Mutating a minibinder against a bacterial GIN domain protein

The target is a bacterial putative auto-transporter adhesin head GIN domain-containing protein.

Target sequence: MELVSDTTNKIEIVCGEKLFEDIEIAIKDGILSLDHHLTAKWSRNYSKIILRLHSKPFERINIRKPAKVFNSDVYKGNSFSLIDWGKFSEVDLTLNVEYCLIAMSSDNFGQFKIKGKAVSANLWGWGSANVRADSLITENCEVLHRGMGDVYVKAQNHLKVDMQFTGNIFYSGNPSEITIVQRLGTGNIYKLN

Starting minibinder sequence: MSEREQMMELYKHYIKDMIDEAKSDPAMREFIKKQAENWVKRYKKDFGEEVDQSLLDELEGLN

This is the structural model for those sequences.
């Protein structure tokens, strides 16, 4: 089934017919929020909930429950945020933005693939998500890594890192400046070839 | 200090940092507070005791 938002944005939601009535979409002031209130054991009769983004960006996307999120076309705009409150979302986005923020909850073990370009990117994770943002060409990249997953980034000017647990950061590009705000726990920063 | 005690102190530092970040970032406060709450639960699960009451009070005091 397809839901069409306002005249500037089009979103598609694909799910099993059993789940459709339990999906909640809210759009307010450029913020898209996706939730569902299933008491059902989604692991037993789950159909994948897919959010497909078309054309123009929302300012912020809140994923409150697990979903697959991707865009059909390059997501162009000044700023973009995706806040994943869920546990195992699958996110695949291609961006062309000035600024972006991807924030991932402490109980997250999802997969995040971010591509394209950004002047500044913030990747904030408190959980075990795996983040492949090495195809997102950034000038300035901030990684707040407070969990266990692997984070891959590409920074051309400044890489700023705050690490507080066991997960590693892998970076590419040739940043002229690397700032380590904190490095606690056992995680390491590795330069890729 | 033992490895267990070192990990307990690391978790407390982590929780305190999240509380301070939530205080300084109104736009992300609700989200960051939730992450701190999850780590408080993890502390209890991993070590069998509650984190310091002073941290719990600070966390509950977030808007």

None of these binders has been made or tested, so every structure and binding effect is a prediction.

In the first candidate, the binder is altered by L10→E, and its predicted grip on the target loosens. L10, in helix 1, rests against target L184, whereas the glutamate variant has no reliable bound pose. A charged group is probably a poor partner for this nonpolar side chain. The starting design remains the incumbent, the best so far and the base for the next mutation.

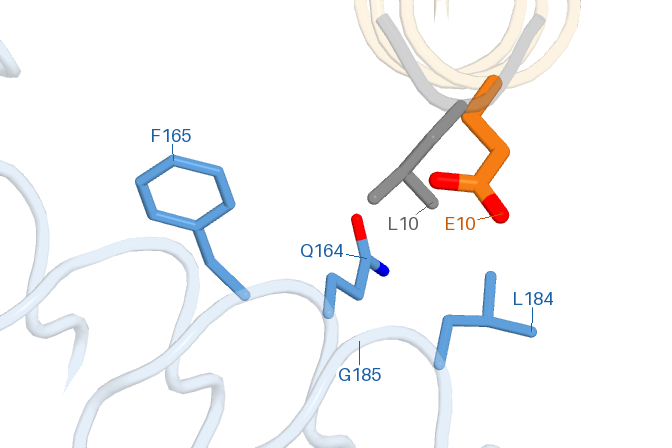
L10→E near target Q164, F165, L184 and G185, with the old side chain gray, the new one orange and target residues blue. In every panel, a dashed line is a polar contact in that particular model; the text goes by what most predictions agree on, which may be fewer bonds.

The next candidate carries R42→Q and roughly matches the incumbent in predicted binding. R42, in helix 2, only grazes target M148 and F165, and the glutamine makes no lasting contact. Elsewhere, binder M7 and Y11 settle against target F165 and binder Y14 hydrogen-bonds to its backbone, without a net gain. The charge at 42 seems dispensable here, but the mutation is not kept.

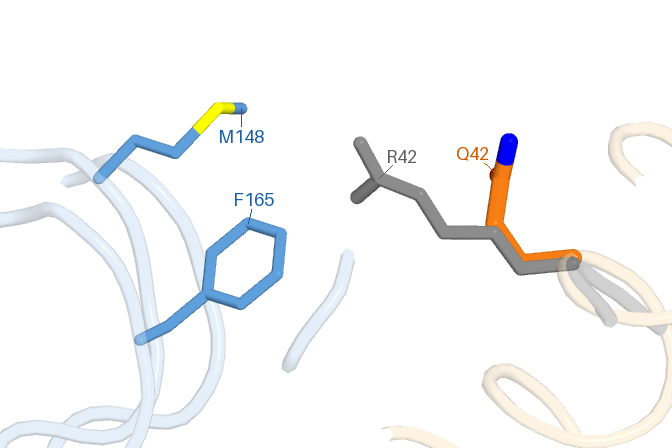
R42→Q beside target M148 and F165.

The binder with L10→F is predicted to underperform the incumbent. The leucine's contact with target L184 gives way to a complex that cannot be modelled with confidence. Phenylalanine is also nonpolar, so its larger, rigid ring may be the difficulty. L10 stays.

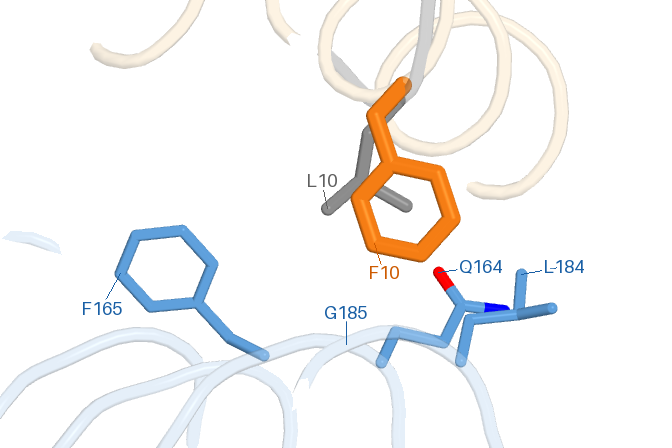
L10→F laid onto the incumbent's pose, with target Q164, F165, L184 and G185.

For R42→V, the computed binding outlook is negative. The arginine only brushes target M148 and F165, yet with valine the binder's placement becomes uncertain. Since glutamine is tolerated, lost charge is an unlikely cause. Valine branches close to the backbone and may unsettle helix 2. R42 stays.

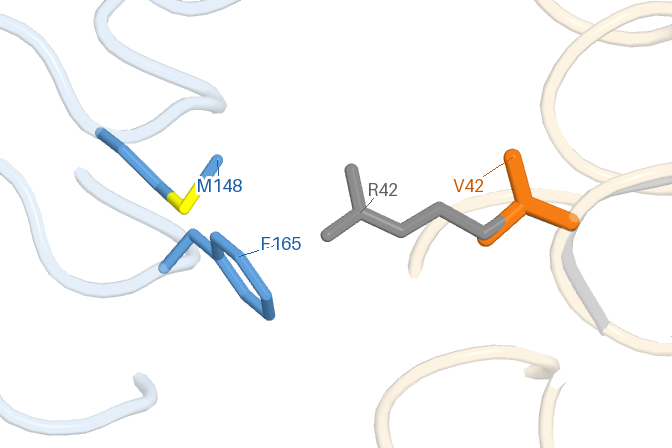
R42→V laid onto the incumbent's pose, with target M148 and F165.

The binder is next altered by H13→F, which weakens its predicted hold. H13, in helix 1, hydrogen-bonds to target Q182 and leans on target L184. Phenylalanine offers a ring but no nitrogen for that bond, which may be why the candidate finds no dependable pose. The mutation is dropped.

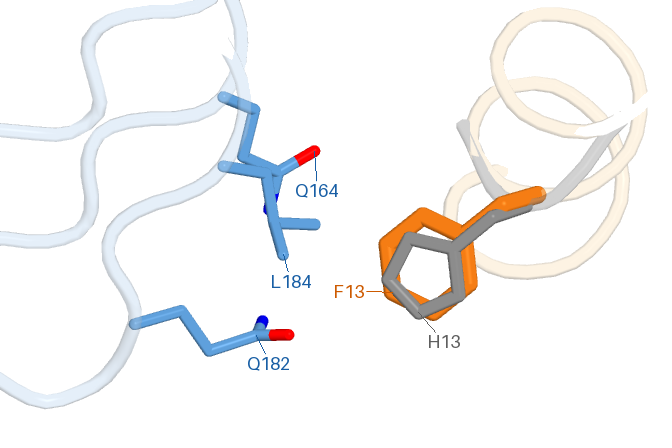
H13→F near target Q164, Q182 and L184.

Here the binder carries Y14→M, and it far outperforms the incumbent in predicted binding. Y14, in helix 1, lies against target R146 and Q164 and hydrogen-bonds to the R146 backbone. Methionine gives up that bond and touches target Q164 and F165, while binder M7, L10 and Y11 also close in on F165. A slimmer, flexible side chain probably lets the helix fit more snugly around this ring. This candidate becomes the incumbent.

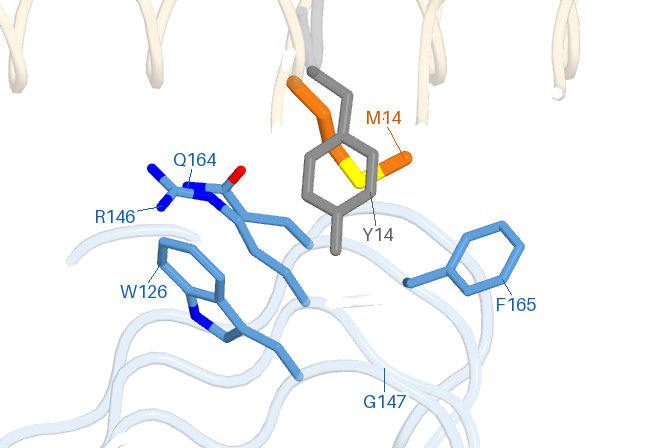
Y14→M among target W126, R146, G147, Q164 and F165.

The binder with F31→Q is expected to bind far less well than the incumbent. F31, in helix 2, nestles among target I83, W85, A103, M104, S105, W124 and W126. With glutamine, no convincing pose emerges. A smaller, polar amide presumably cannot replace a ring in these largely nonpolar surroundings, and F31 stays.

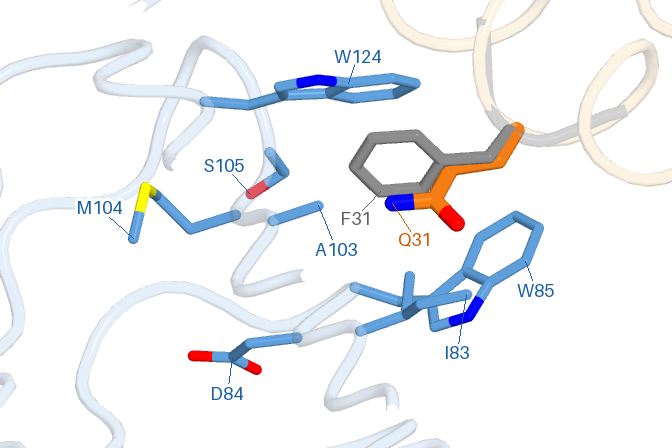
F31→Q laid onto the incumbent's pose, with target I83, D84, W85, A103, M104, S105 and W124.

For Q6→K, the computed binding outlook is positive. Neither side chain at this helix 1 position holds a contact with the target, and the only new contact is distant, where binder R42 comes to rest on target S106. The contacts do not readily explain the gain, though an indirect effect of the added charge is possible. The new incumbent carries both K6 and M14.

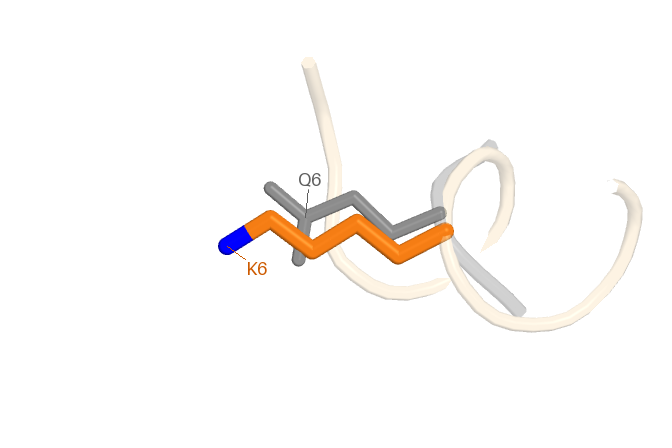
Q6→K, with no target residue close enough to draw.

Altering the binder by Y11→K greatly loosens its predicted grip. Y11, in helix 1, lies against target F165, while the lysine variant cannot be placed reliably. A flexible, charged side chain probably covers that ring much less well than another aromatic does. Y11 is retained.

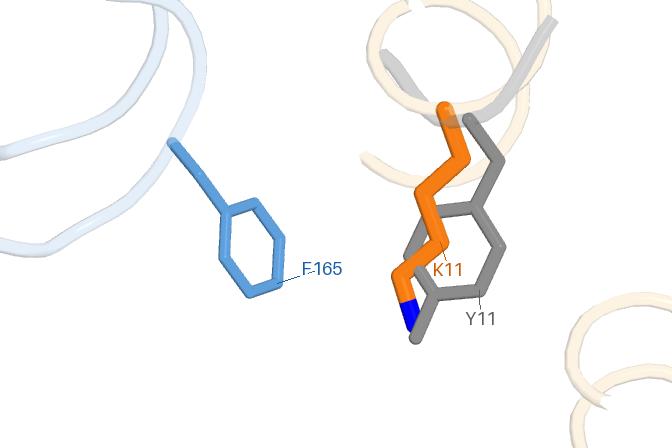
Y11→K laid onto the incumbent's pose, beside target F165.

The next candidate carries the reversal M14→Y and falls far below the incumbent in predicted binding. In the incumbent, M14 touches target R146, Q164 and F165, but tyrosine keeps only Q164. Binder M7 also loses target F165, and binder L10 loses target G185. Binder D17 gains a hydrogen bond to target Q182 and escapes the like charge of target D162, evidently too little to compensate. This supports the idea that methionine helps seat helix 1, and M14 stays.

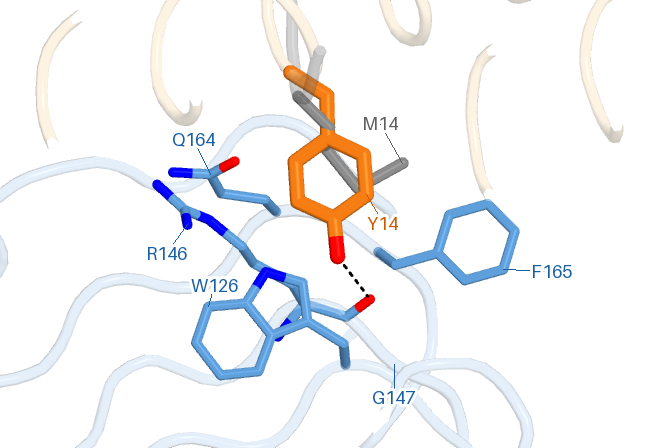
M14→Y among target W126, R146, G147, Q164 and F165.

The binder with E21→Q is predicted to bind about as well as the incumbent. E21, in helix 1, forms a salt bridge with target R146, and glutamine substitutes a hydrogen bond. Elsewhere, binder D17, Q35 and W39 gain contacts, while binder M18 loses target R146 and binder F31 and I32 lose target W124. A neutral polar partner appears sufficient for the arginine, although these other shifts may contribute. The incumbent keeps E21.

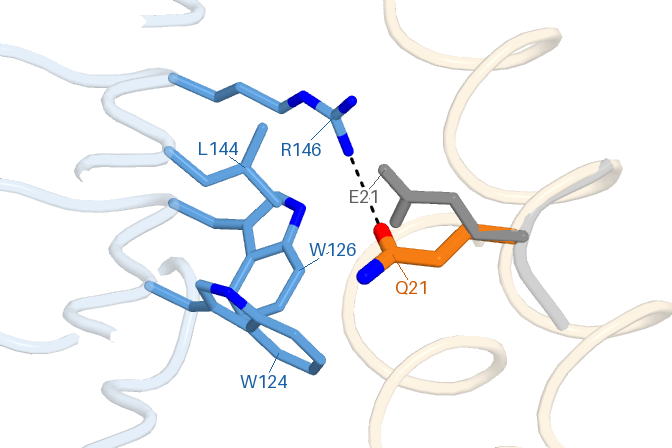
E21→Q near target W124, W126, L144 and R146.

For W39→F, the computed binding outlook is strongly negative. W39 reaches from helix 2 to target F165, and with phenylalanine the bound arrangement is uncertain. Aromatic character alone seems insufficient. The larger indole may be needed to reach the target or to brace the binder's own helices. W39 stays.

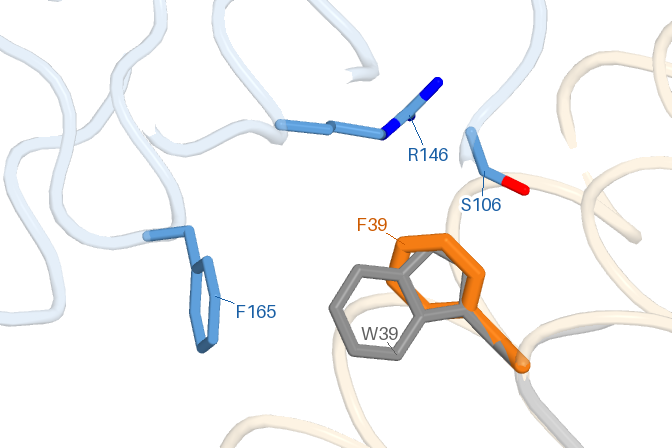
W39→F laid onto the incumbent's pose, with target S106, R146 and F165.

The binder is again altered by L10→F, now alongside K6 and M14, and its predicted hold is much weakened. Like the leucine, the phenylalanine touches target L184 and G185, and only the packing of binder R42 against target S106 is lost. These contacts hardly explain so large a drop, but phenylalanine fares poorly in both backgrounds, which suggests a preference for leucine's shape. L10 is retained.

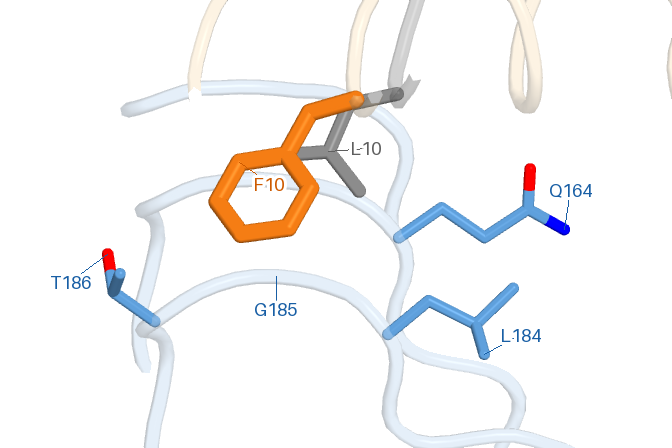
L10→F near target Q164, L184, G185 and T186.

Here the binder carries F31→R, and it trails the incumbent by a wide margin in predicted binding. The phenylalanine fills the patch around target I83, W85, W124 and W126, whereas arginine yields no trustworthy pose. Arginine has ample size but is charged, so, as with glutamine, polarity is the likely problem. F31 stays.

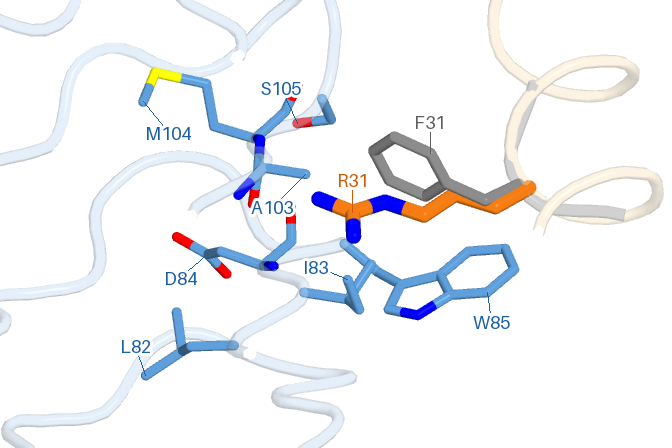
F31→R laid onto the incumbent's pose, with target L82, I83, D84, W85, A103, M104 and S105.

The binder with M18→E is predicted to underperform the incumbent. M18, in helix 1, lies along target R146. Glutamate forms no salt bridge with that arginine and instead hydrogen-bonds to target W126. Binder D17 gains a hydrogen bond to target Q182, but binder F31 loses target W124. The new bonds probably do not repay the lost packing and the cost of drawing a charge out of water. The mutation is dropped.

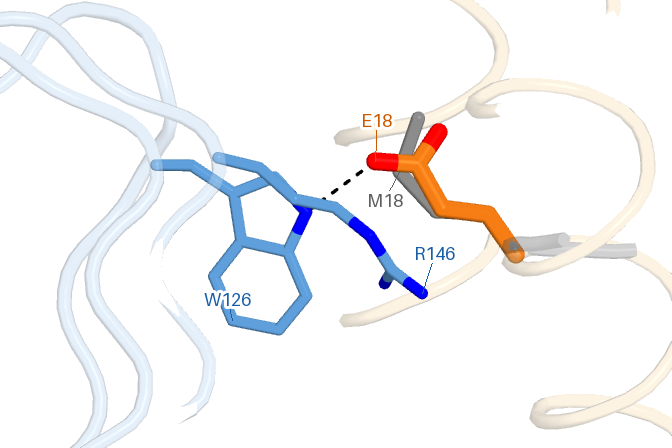
M18→E beside target W126 and R146.

The best design overall carries Q6→K and Y14→M. It is predicted to bind far better than the starting design, and its interface is modelled with confidence.

Final sequence: MSEREKMMELYKHMIKDMIDEAKSDPAMREFIKKQAENWVKRYKKDFGEEVDQSLLDELEGLN

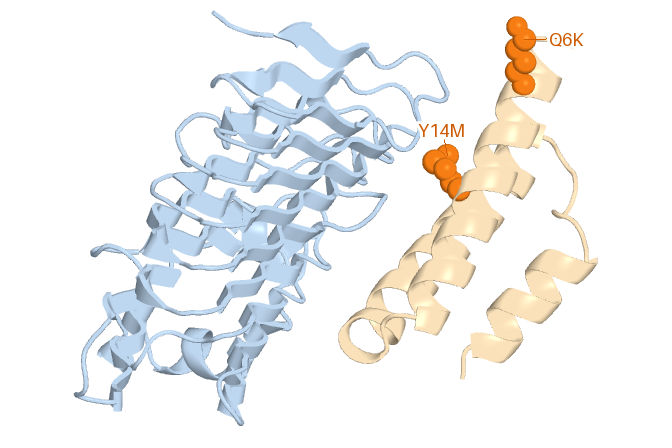
The final complex, with the target pale blue, the binder pale orange and the side chains of binder K6 and M14 as orange spheres.

Against this target, the predictions favor well-fitted nonpolar packing. Binder position 31 suits phenylalanine, set in the patch around target I83, W85, W124 and W126, with binder M28 and I32 alongside. Target F165 is best surrounded by a flexible methionine at binder position 14, tyrosine at 11 and tryptophan at 39, joined by M7. Leucine at binder position 10 suits target L184 and G185, and methionine at 18 suits target R146.

Among polar residues, the predictions favor histidine at binder position 13 for target Q182, and either glutamate or glutamine at 21 for target R146. Binder Q35, N38 and R42 hydrogen-bond to target S106, although no candidate probes the first two. Lysine at binder position 6 helps without a steady contact. The binder changes to avoid are polar residues at 31, glutamate at 10 or 18, lysine at 11, bulky rings at 10 or 14, phenylalanine at 13 or 39, and valine at 42.